The starting design is a 126-residue nanobody modelled against the helices and adjoining loops of its target, an anti-sigma factor antagonist from Armatimonadota.

Target: MNAAQLTVNNRPTDKGALIEAVGEVDLTTVGQLREPVLEAVNNGSKSAVIVDLSRVDFIDSAGLALLVEARKRLAPDARPLHILLTPGRQPERVLRLGRFDTIMNLAYDFADIA

Starting binder: QVQLVESGGGPVEAGGSLRLSCAASGRTFSNYAMAWFRQAPGKEREFLSVLFALPDYTSIADSVKGRFTMSRDPAKITVYLQMNGLKPEDTAVYYCAALDLRQVPSFDFESPPTDWGQGTQVTVSS

Modelled complex:
């Protein structure tokens, strides 16, 4: 098993569940991100879910589909979805193209998440 | 690459409706977004709407929200822009684009891709 293309860690924080990804999110790797993200979404908490993509070099349609699914599942309970990004990297450009800032919270520093 | 053909423009009275079509041919769109833009005379190109077939997600610009709706034919690589309640300020050339997710330009749209069609003219009379 070569997981060198994506590494995912998750932990609770005072701001919500934090899922940190490093590498590339594509059809072959997205499963590693999906599991902790959906666990955080499905556990019935009122806390936010934070997906840290600031060290992700590439996200494709499979990754975008996961983020949209998470947003849809969090919306009925008014739970926030935050996405951490690094300005100018591909994930930020793709999320801005899709106007994801209108349906989820884009942030550039963990400290700025409320 | 993707070939894009816009259609459905034309003259329309204020308050009227038009449905623009954009037929795409070529590769299946697993890593593209489809978008509508417009450019009024003397103005910069304005983003209107974007659609992802996967994850089947659509967003529309606030300036036209409630009047314009983007959709697709699930059996084809064809997207539509339904425009209702048209106003003279909607007069513009309307462009369809297919945007490769790996090569997405910066969000500011100052230098939009040159790989869109010739556009379709919409002229709204008072």
């Amino acid at each position: 098993m070569n997981a060198a293309q994506l590494t995912v860690n998750n932990r609770p924080t005072d701001k919500g569940a934090l899922i940190e990804a490093v590498g590339e999110v594509d059809l072959t790797t997205v499963g590693q991100l999906r599991e902790p993200v959906l666990e955080a979404v499905n556990n019935g908490s009122k806390s936010a879910v934070i997906v840290d993509l600031s060290r992700v070099d590439f996200i494709d349609s499979a990754g975008l589909a996961l983020l949209v699914e998470a947003r849809k599942r969090l919306a009925p309970d008014a739970r926030p979805l935050h996405i951490l990004l690094t300005p100018g990297r591909q994930p930020e450009r793709v999320l801005r193209l899709g106007r994801f800032d209108t349906i989820m919270n884009l942030a550039y520093d963990f400290a700025d998440i409320a | 690459q993707v070939q894009l053909v816009e259609s459905g423009g034309g003259p329309v009275e204020a308050g009227g409706s038009l449905r623009l079509s954009c037929a795409a041919s070529g590769r299946t769109f697993s890593n593209y977004a489809m978008a509508w833009f417009r450019q009024a005379p003397g103005k910069e190109r304005e983003f209107l709407s974007v659609l992802f077939a996967l994850p089947d997600y659509t967003s529309i610009a606030d300036s036209v929200k409630g009047r314009f709706t983007m959709s697709r034919d699930p059996a084809k690589i064809t997207v539509y822009l339904q425009m209702n309640g048209l106003k003279p300020e909607d007069t513009a050339v309307y462009y369809c684009a297919a945007l490769d997710l790996r090569q997405v330009p910066s969000f500011d749209f100052e230098s939009p891709p040159t790989d869109w069609g010739q556009g379709t003219q919409v002229t709204v009379s008072s």

Numbering runs sequentially along each chain, without an antibody scheme. All structures and binding effects here are computed predictions, not laboratory measurements.

In the binder's CDR2, F52, P55 and Y57 cover a hydrophobic patch that includes target L64, V68, F100 and I103. In CDR3, L101 lies against target D60 and V94, R102 meets target F58, and L99 and F107 share target L97. From CDR1, S30 makes a backbone hydrogen bond to target S61.

In trial 1, my guess from the prediction is that V50R/V104F weakens binding. Binder R50 gains contact with target L97, but F104 loses target V94, and binder S59 leaves target R99. Either larger side chain may fit poorly, and the starting design remains the baseline.

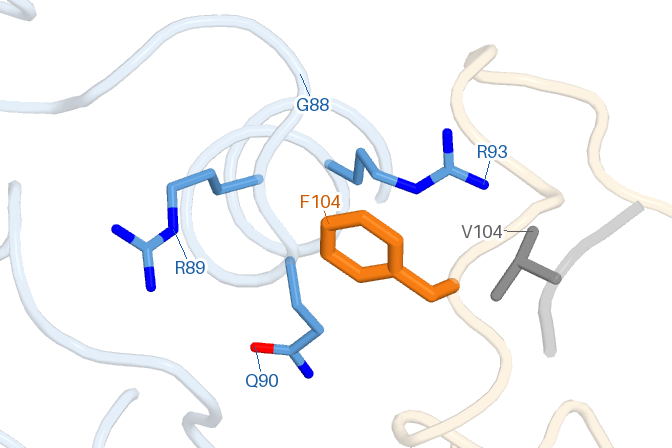
V104F near target Q90 and R93, with the old side chain gray, the new one orange and target residues blue. The close-ups each come from a single predicted structure, whose polar contacts are dashed; the description keeps to bonds found in a majority of the models.

Swapped into the baseline in trial 2, N31D/L101H severely impairs predicted binding. The binder cannot be placed reliably, so its new contacts are unknown. Histidine may be a poor substitute for leucine beside target V94, and binder D31 could repel target D60.

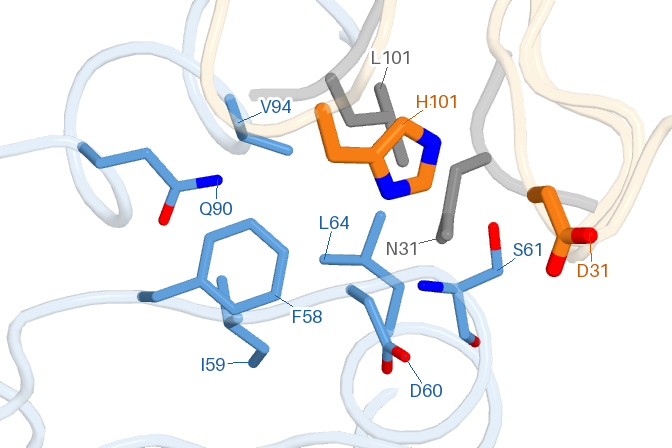
N31D/L101H with target F58, D60, Q90 and V94.

When trial 3 introduces L101D/P105Q, the modelled complex is far weaker. Again no dependable arrangement emerges. Binder P105 only grazes target R93 in the baseline, so suspicion falls on placing an acid at binder 101, next to target D60.

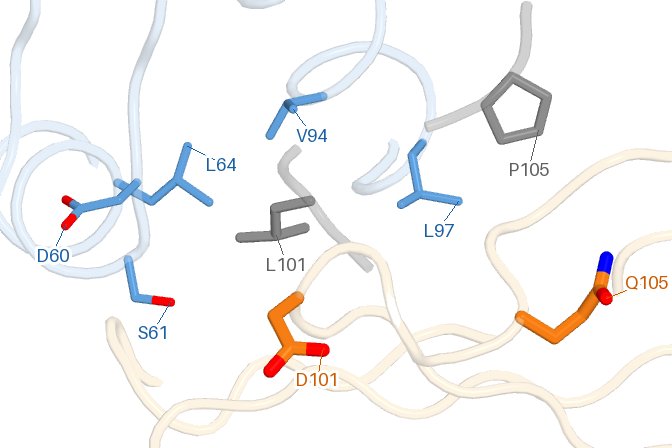
L101D/P105Q with target D60, L64 and V94.

In trial 4, Y57S/R102I seems to diminish predicted affinity greatly. The variant's placement is uncertain, but it removes both a ring that rests on target F100 and I103 and an arginine that lies along target F58. Either loss could matter.

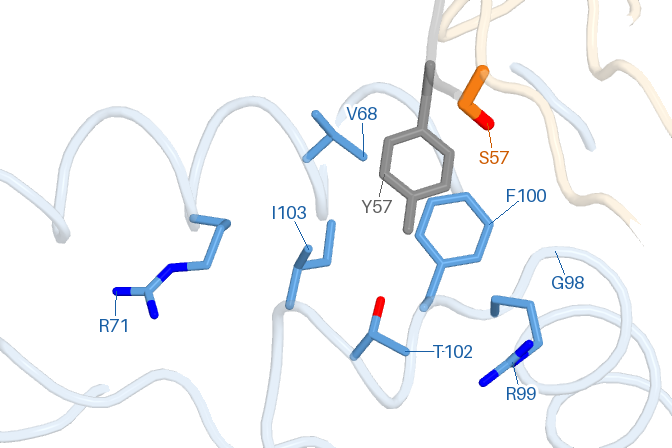
Y57S near target G98, F100 and I103.

Given P55A in trial 5, predicted binding rises. Alanine keeps target L64 and A65 while giving up target V68. The contacts do not explain the gain, though removing proline's backbone constraint may let CDR2 settle more comfortably. P55A enters the baseline.

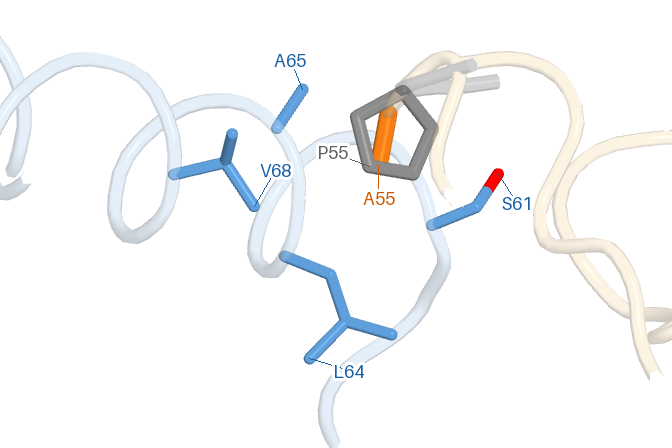
P55A beside target L64, A65 and V68.

Trial 6, Y57N/R102T, is expected to disfavor complex formation strongly. Binder N57 preserves tyrosine's hydrogen bond to the backbone of target G98 but no longer reaches target I103. Binder T102 loses the salt bridge that baseline R102 now makes with target E24, and binder L99 leaves target L97. Keeping the hydrogen bond apparently cannot offset these losses.

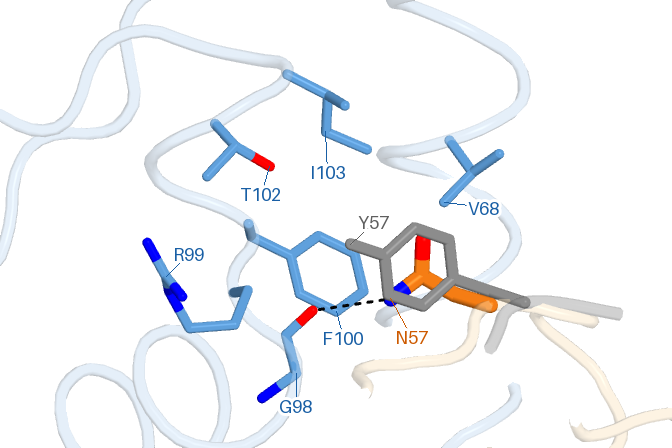
Y57N beside target G98, F100 and I103.

For trial 7, my reading of the prediction is that L54A leaves binding about unchanged. Alanine retains target S61 and loses target L27 and A62, suggesting that those contacts contribute little here. The baseline keeps leucine.

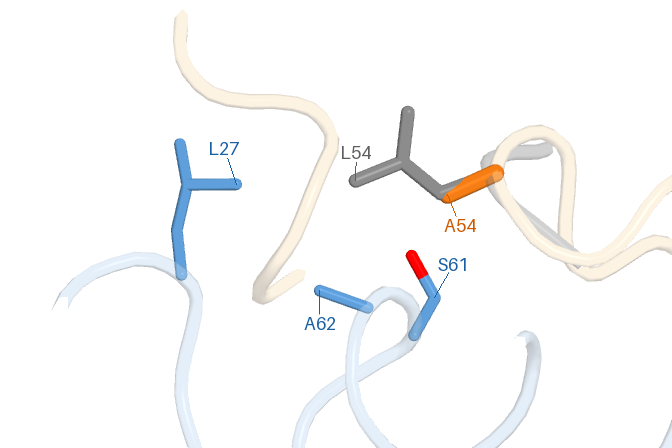
L54A with target L27, S61 and A62.

Placed in the baseline in trial 8, Y57W/S111D boosts computed binding. Tryptophan keeps the hydrogen bond to target G98 and offers a broader ring to target F100 and I103. Binder 111 has no lasting target contact before or after, so W57 is the likelier contributor, although the pair is never separated. Both changes carry forward.

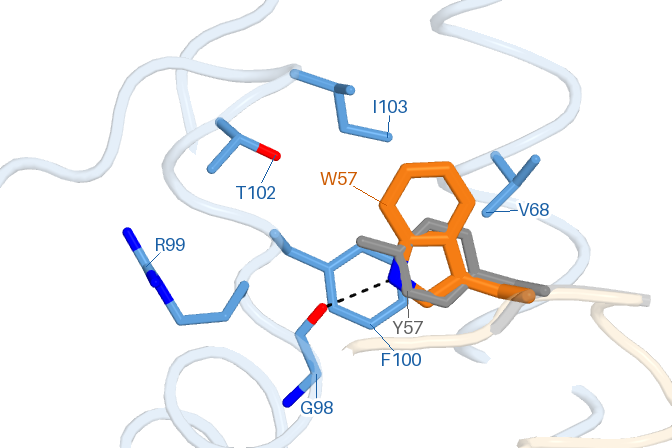
Y57W with target G98, F100 and I103.

With S30T/R102L introduced in trial 9, the predicted complex is weaker. Binder T30 keeps its backbone bonds to target S61 but loses a hydrogen bond to target D60. Binder L102 still meets target F58 but cannot pair with the charge of target E24. These polar losses may outweigh binder V104's added contact with target V94 and L97.

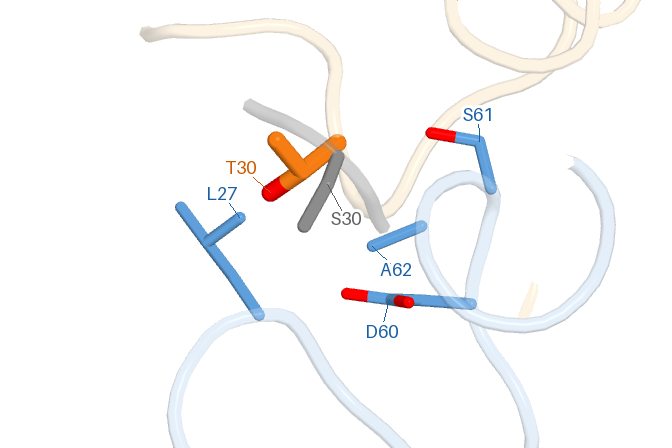
S30T near target D60 and S61.

In trial 10, L99I/F107T appears to enhance modelled affinity. Binder I99 rests against target L97, which the baseline leucine only brushes, and binder V104 also gains that contact. Meanwhile, binder T107 largely withdraws from target R96. A closer hydrophobic fit around target L97 may explain the result, and both changes join the baseline.

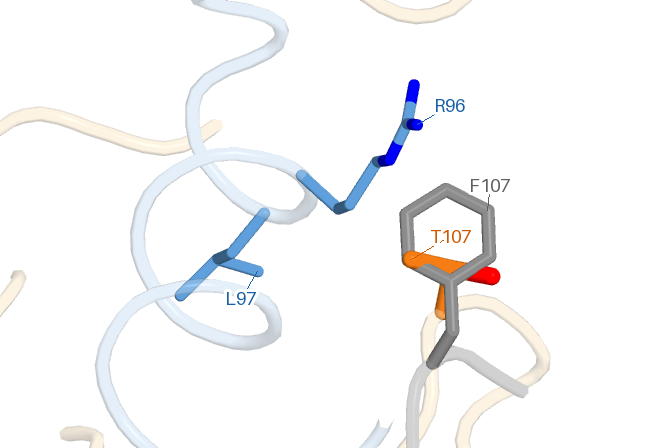
F107T near target R96 and L97.

Given F29G/F109E in trial 11, predicted binding stays roughly level. Neither new residue holds a target contact, so binder 109 gives up target L97. Binder S30 gains contact and a hydrogen bond with target D60, perhaps compensating. Neither change is kept.

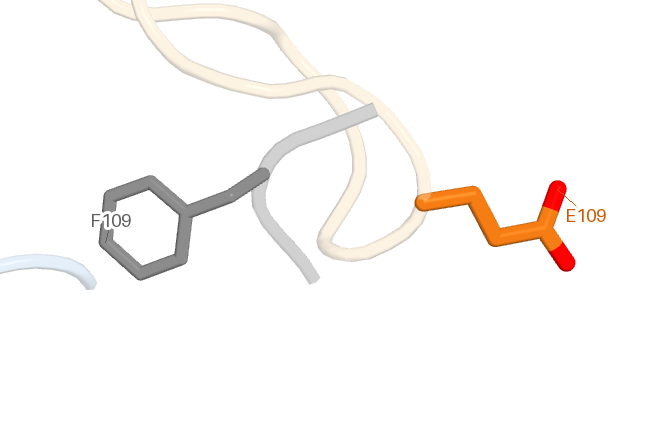
F109E, with no target residue near enough to draw.

Trial 12, W57V/L101H, is predicted to disfavor the complex heavily. Valine retains target F100 but loses target I103 and the hydrogen bond to target G98. Histidine keeps leucine's contacts and adds target S61, so the visible losses are at binder 57, although a polar ring at binder 101 may carry its own cost.

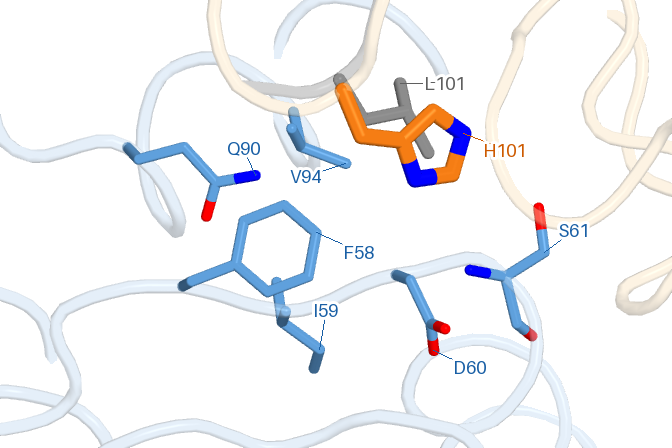
L101H among target F58, D60, S61 and Q90.

In trial 13, I take the prediction to mean that S106T leaves binding much the same. Both side chains only skim target R93, giving the extra methyl group little to do. Binder S30 gains a hydrogen bond to target D60 without evident benefit, and the baseline stands.

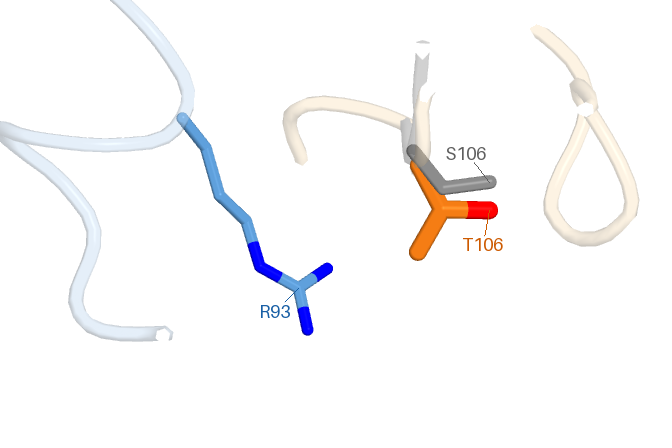
S106T beside target R93.

Swapped in for trial 14, L54A/P112N impairs predicted binding. Alanine again loses target L27 and A62, and now binder I99 also leaves target L97. Binder 112 makes no stable target contact, but since L54A alone is tolerated in trial 7, losing this proline may unsettle CDR3. The baseline has changed since then, so this remains an inference.

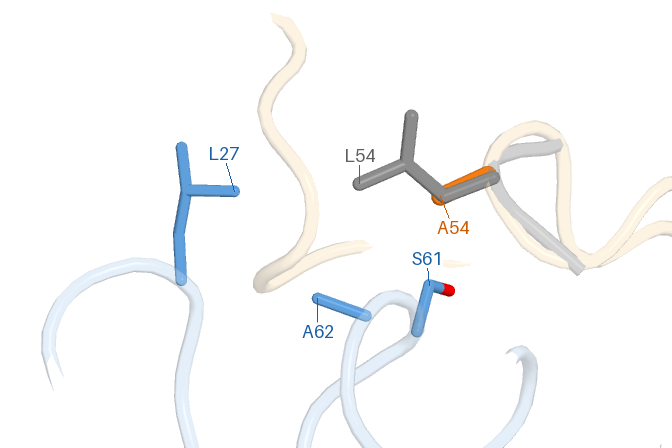
L54A near target L27, S61 and A62.

When trial 15 introduces F52N/L101T, the computed complex is much weaker. No trustworthy placement results. In the baseline, binder F52 nestles among target L64, V94, L97, G98 and F100, a largely hydrophobic site that small, polar asparagine would probably fill poorly. Shortening binder L101 to threonine may add to the damage.

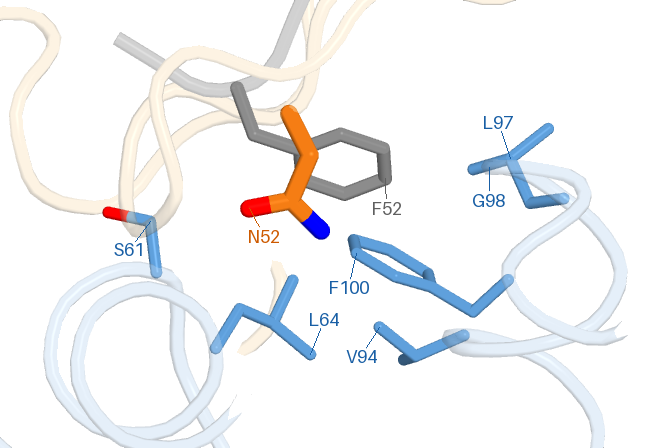
F52N with target L64, V94, L97 and F100.

In trial 16, S30T/A55V seems to leave predicted affinity about intact. Binder T30 hydrogen-bonds to target D60, V55 reaches target V68 and F100, and binder D56 gains a salt bridge with target K72. However, binder W57 loses its hydrogen bond to target G98, and binder L54 and S59 also shed contacts. Gains and losses may cancel, and the baseline is retained.

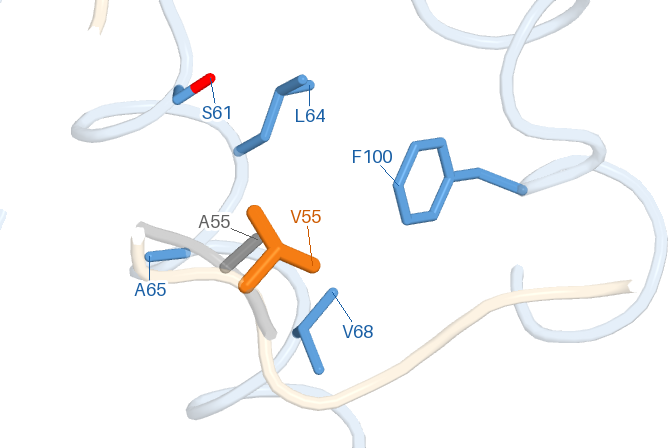
A55V beside target L64, V68 and F100.

Given A55I/W57V in trial 17, predicted binding drops. Isoleucine extends to target V68 and F100, while valine again gives up target I103 and the bond to target G98. Extra bulk at binder 55 apparently does not replace the ring at 57.

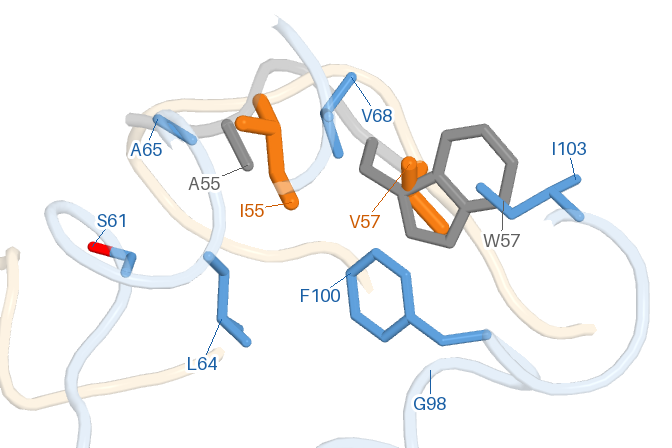
A55I/W57V with target V68, G98, F100 and I103.

The best design is the baseline from trial 10, P55A/Y57W/L99I/F107T/S111D. It is predicted to bind far better than the start, with a confidently modelled interface.

Final binder: QVQLVESGGGPVEAGGSLRLSCAASGRTFSNYAMAWFRQAPGKEREFLSVLFALADWTSIADSVKGRFTMSRDPAKITVYLQMNGLKPEDTAVYYCAAIDLRQVPSTDFEDPPTDWGQGTQVTVSS

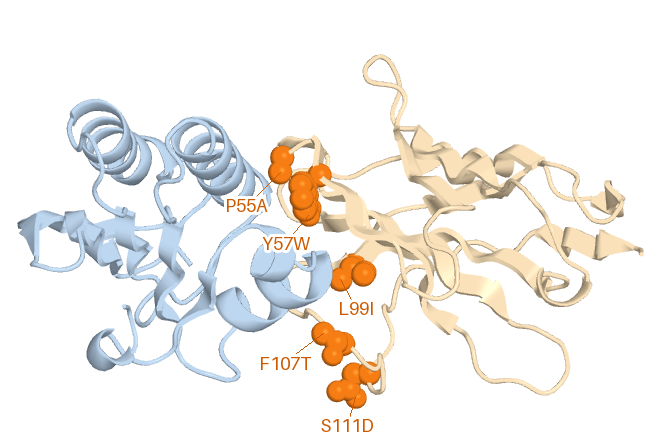
The whole final complex, with the target pale blue, the binder pale orange and side chains that differ from the start as orange spheres.

For this target, the predictions favor close hydrophobic packing supported by a few polar anchors. In the binder's CDR2, that means phenylalanine at 52 against target L64, V94 and F100, alanine over proline at 55, and a large aromatic at 57 that spans target F100 and I103 while hydrogen-bonding to target G98. In CDR3, they favor aliphatic I99 and V104 around target L97, leucine at 101 beside target F58 and D60, and arginine at 102 to pair with target E24. In CDR1, S30 adds backbone bonds to target S61.

Most of this evidence comes from paired changes, so individual assignments are tentative. With that caution, the predictions argue against shrinking binder 57, putting polar or charged residues at 52 or 101, removing the charge at 102, or enlarging 50 and 104 together.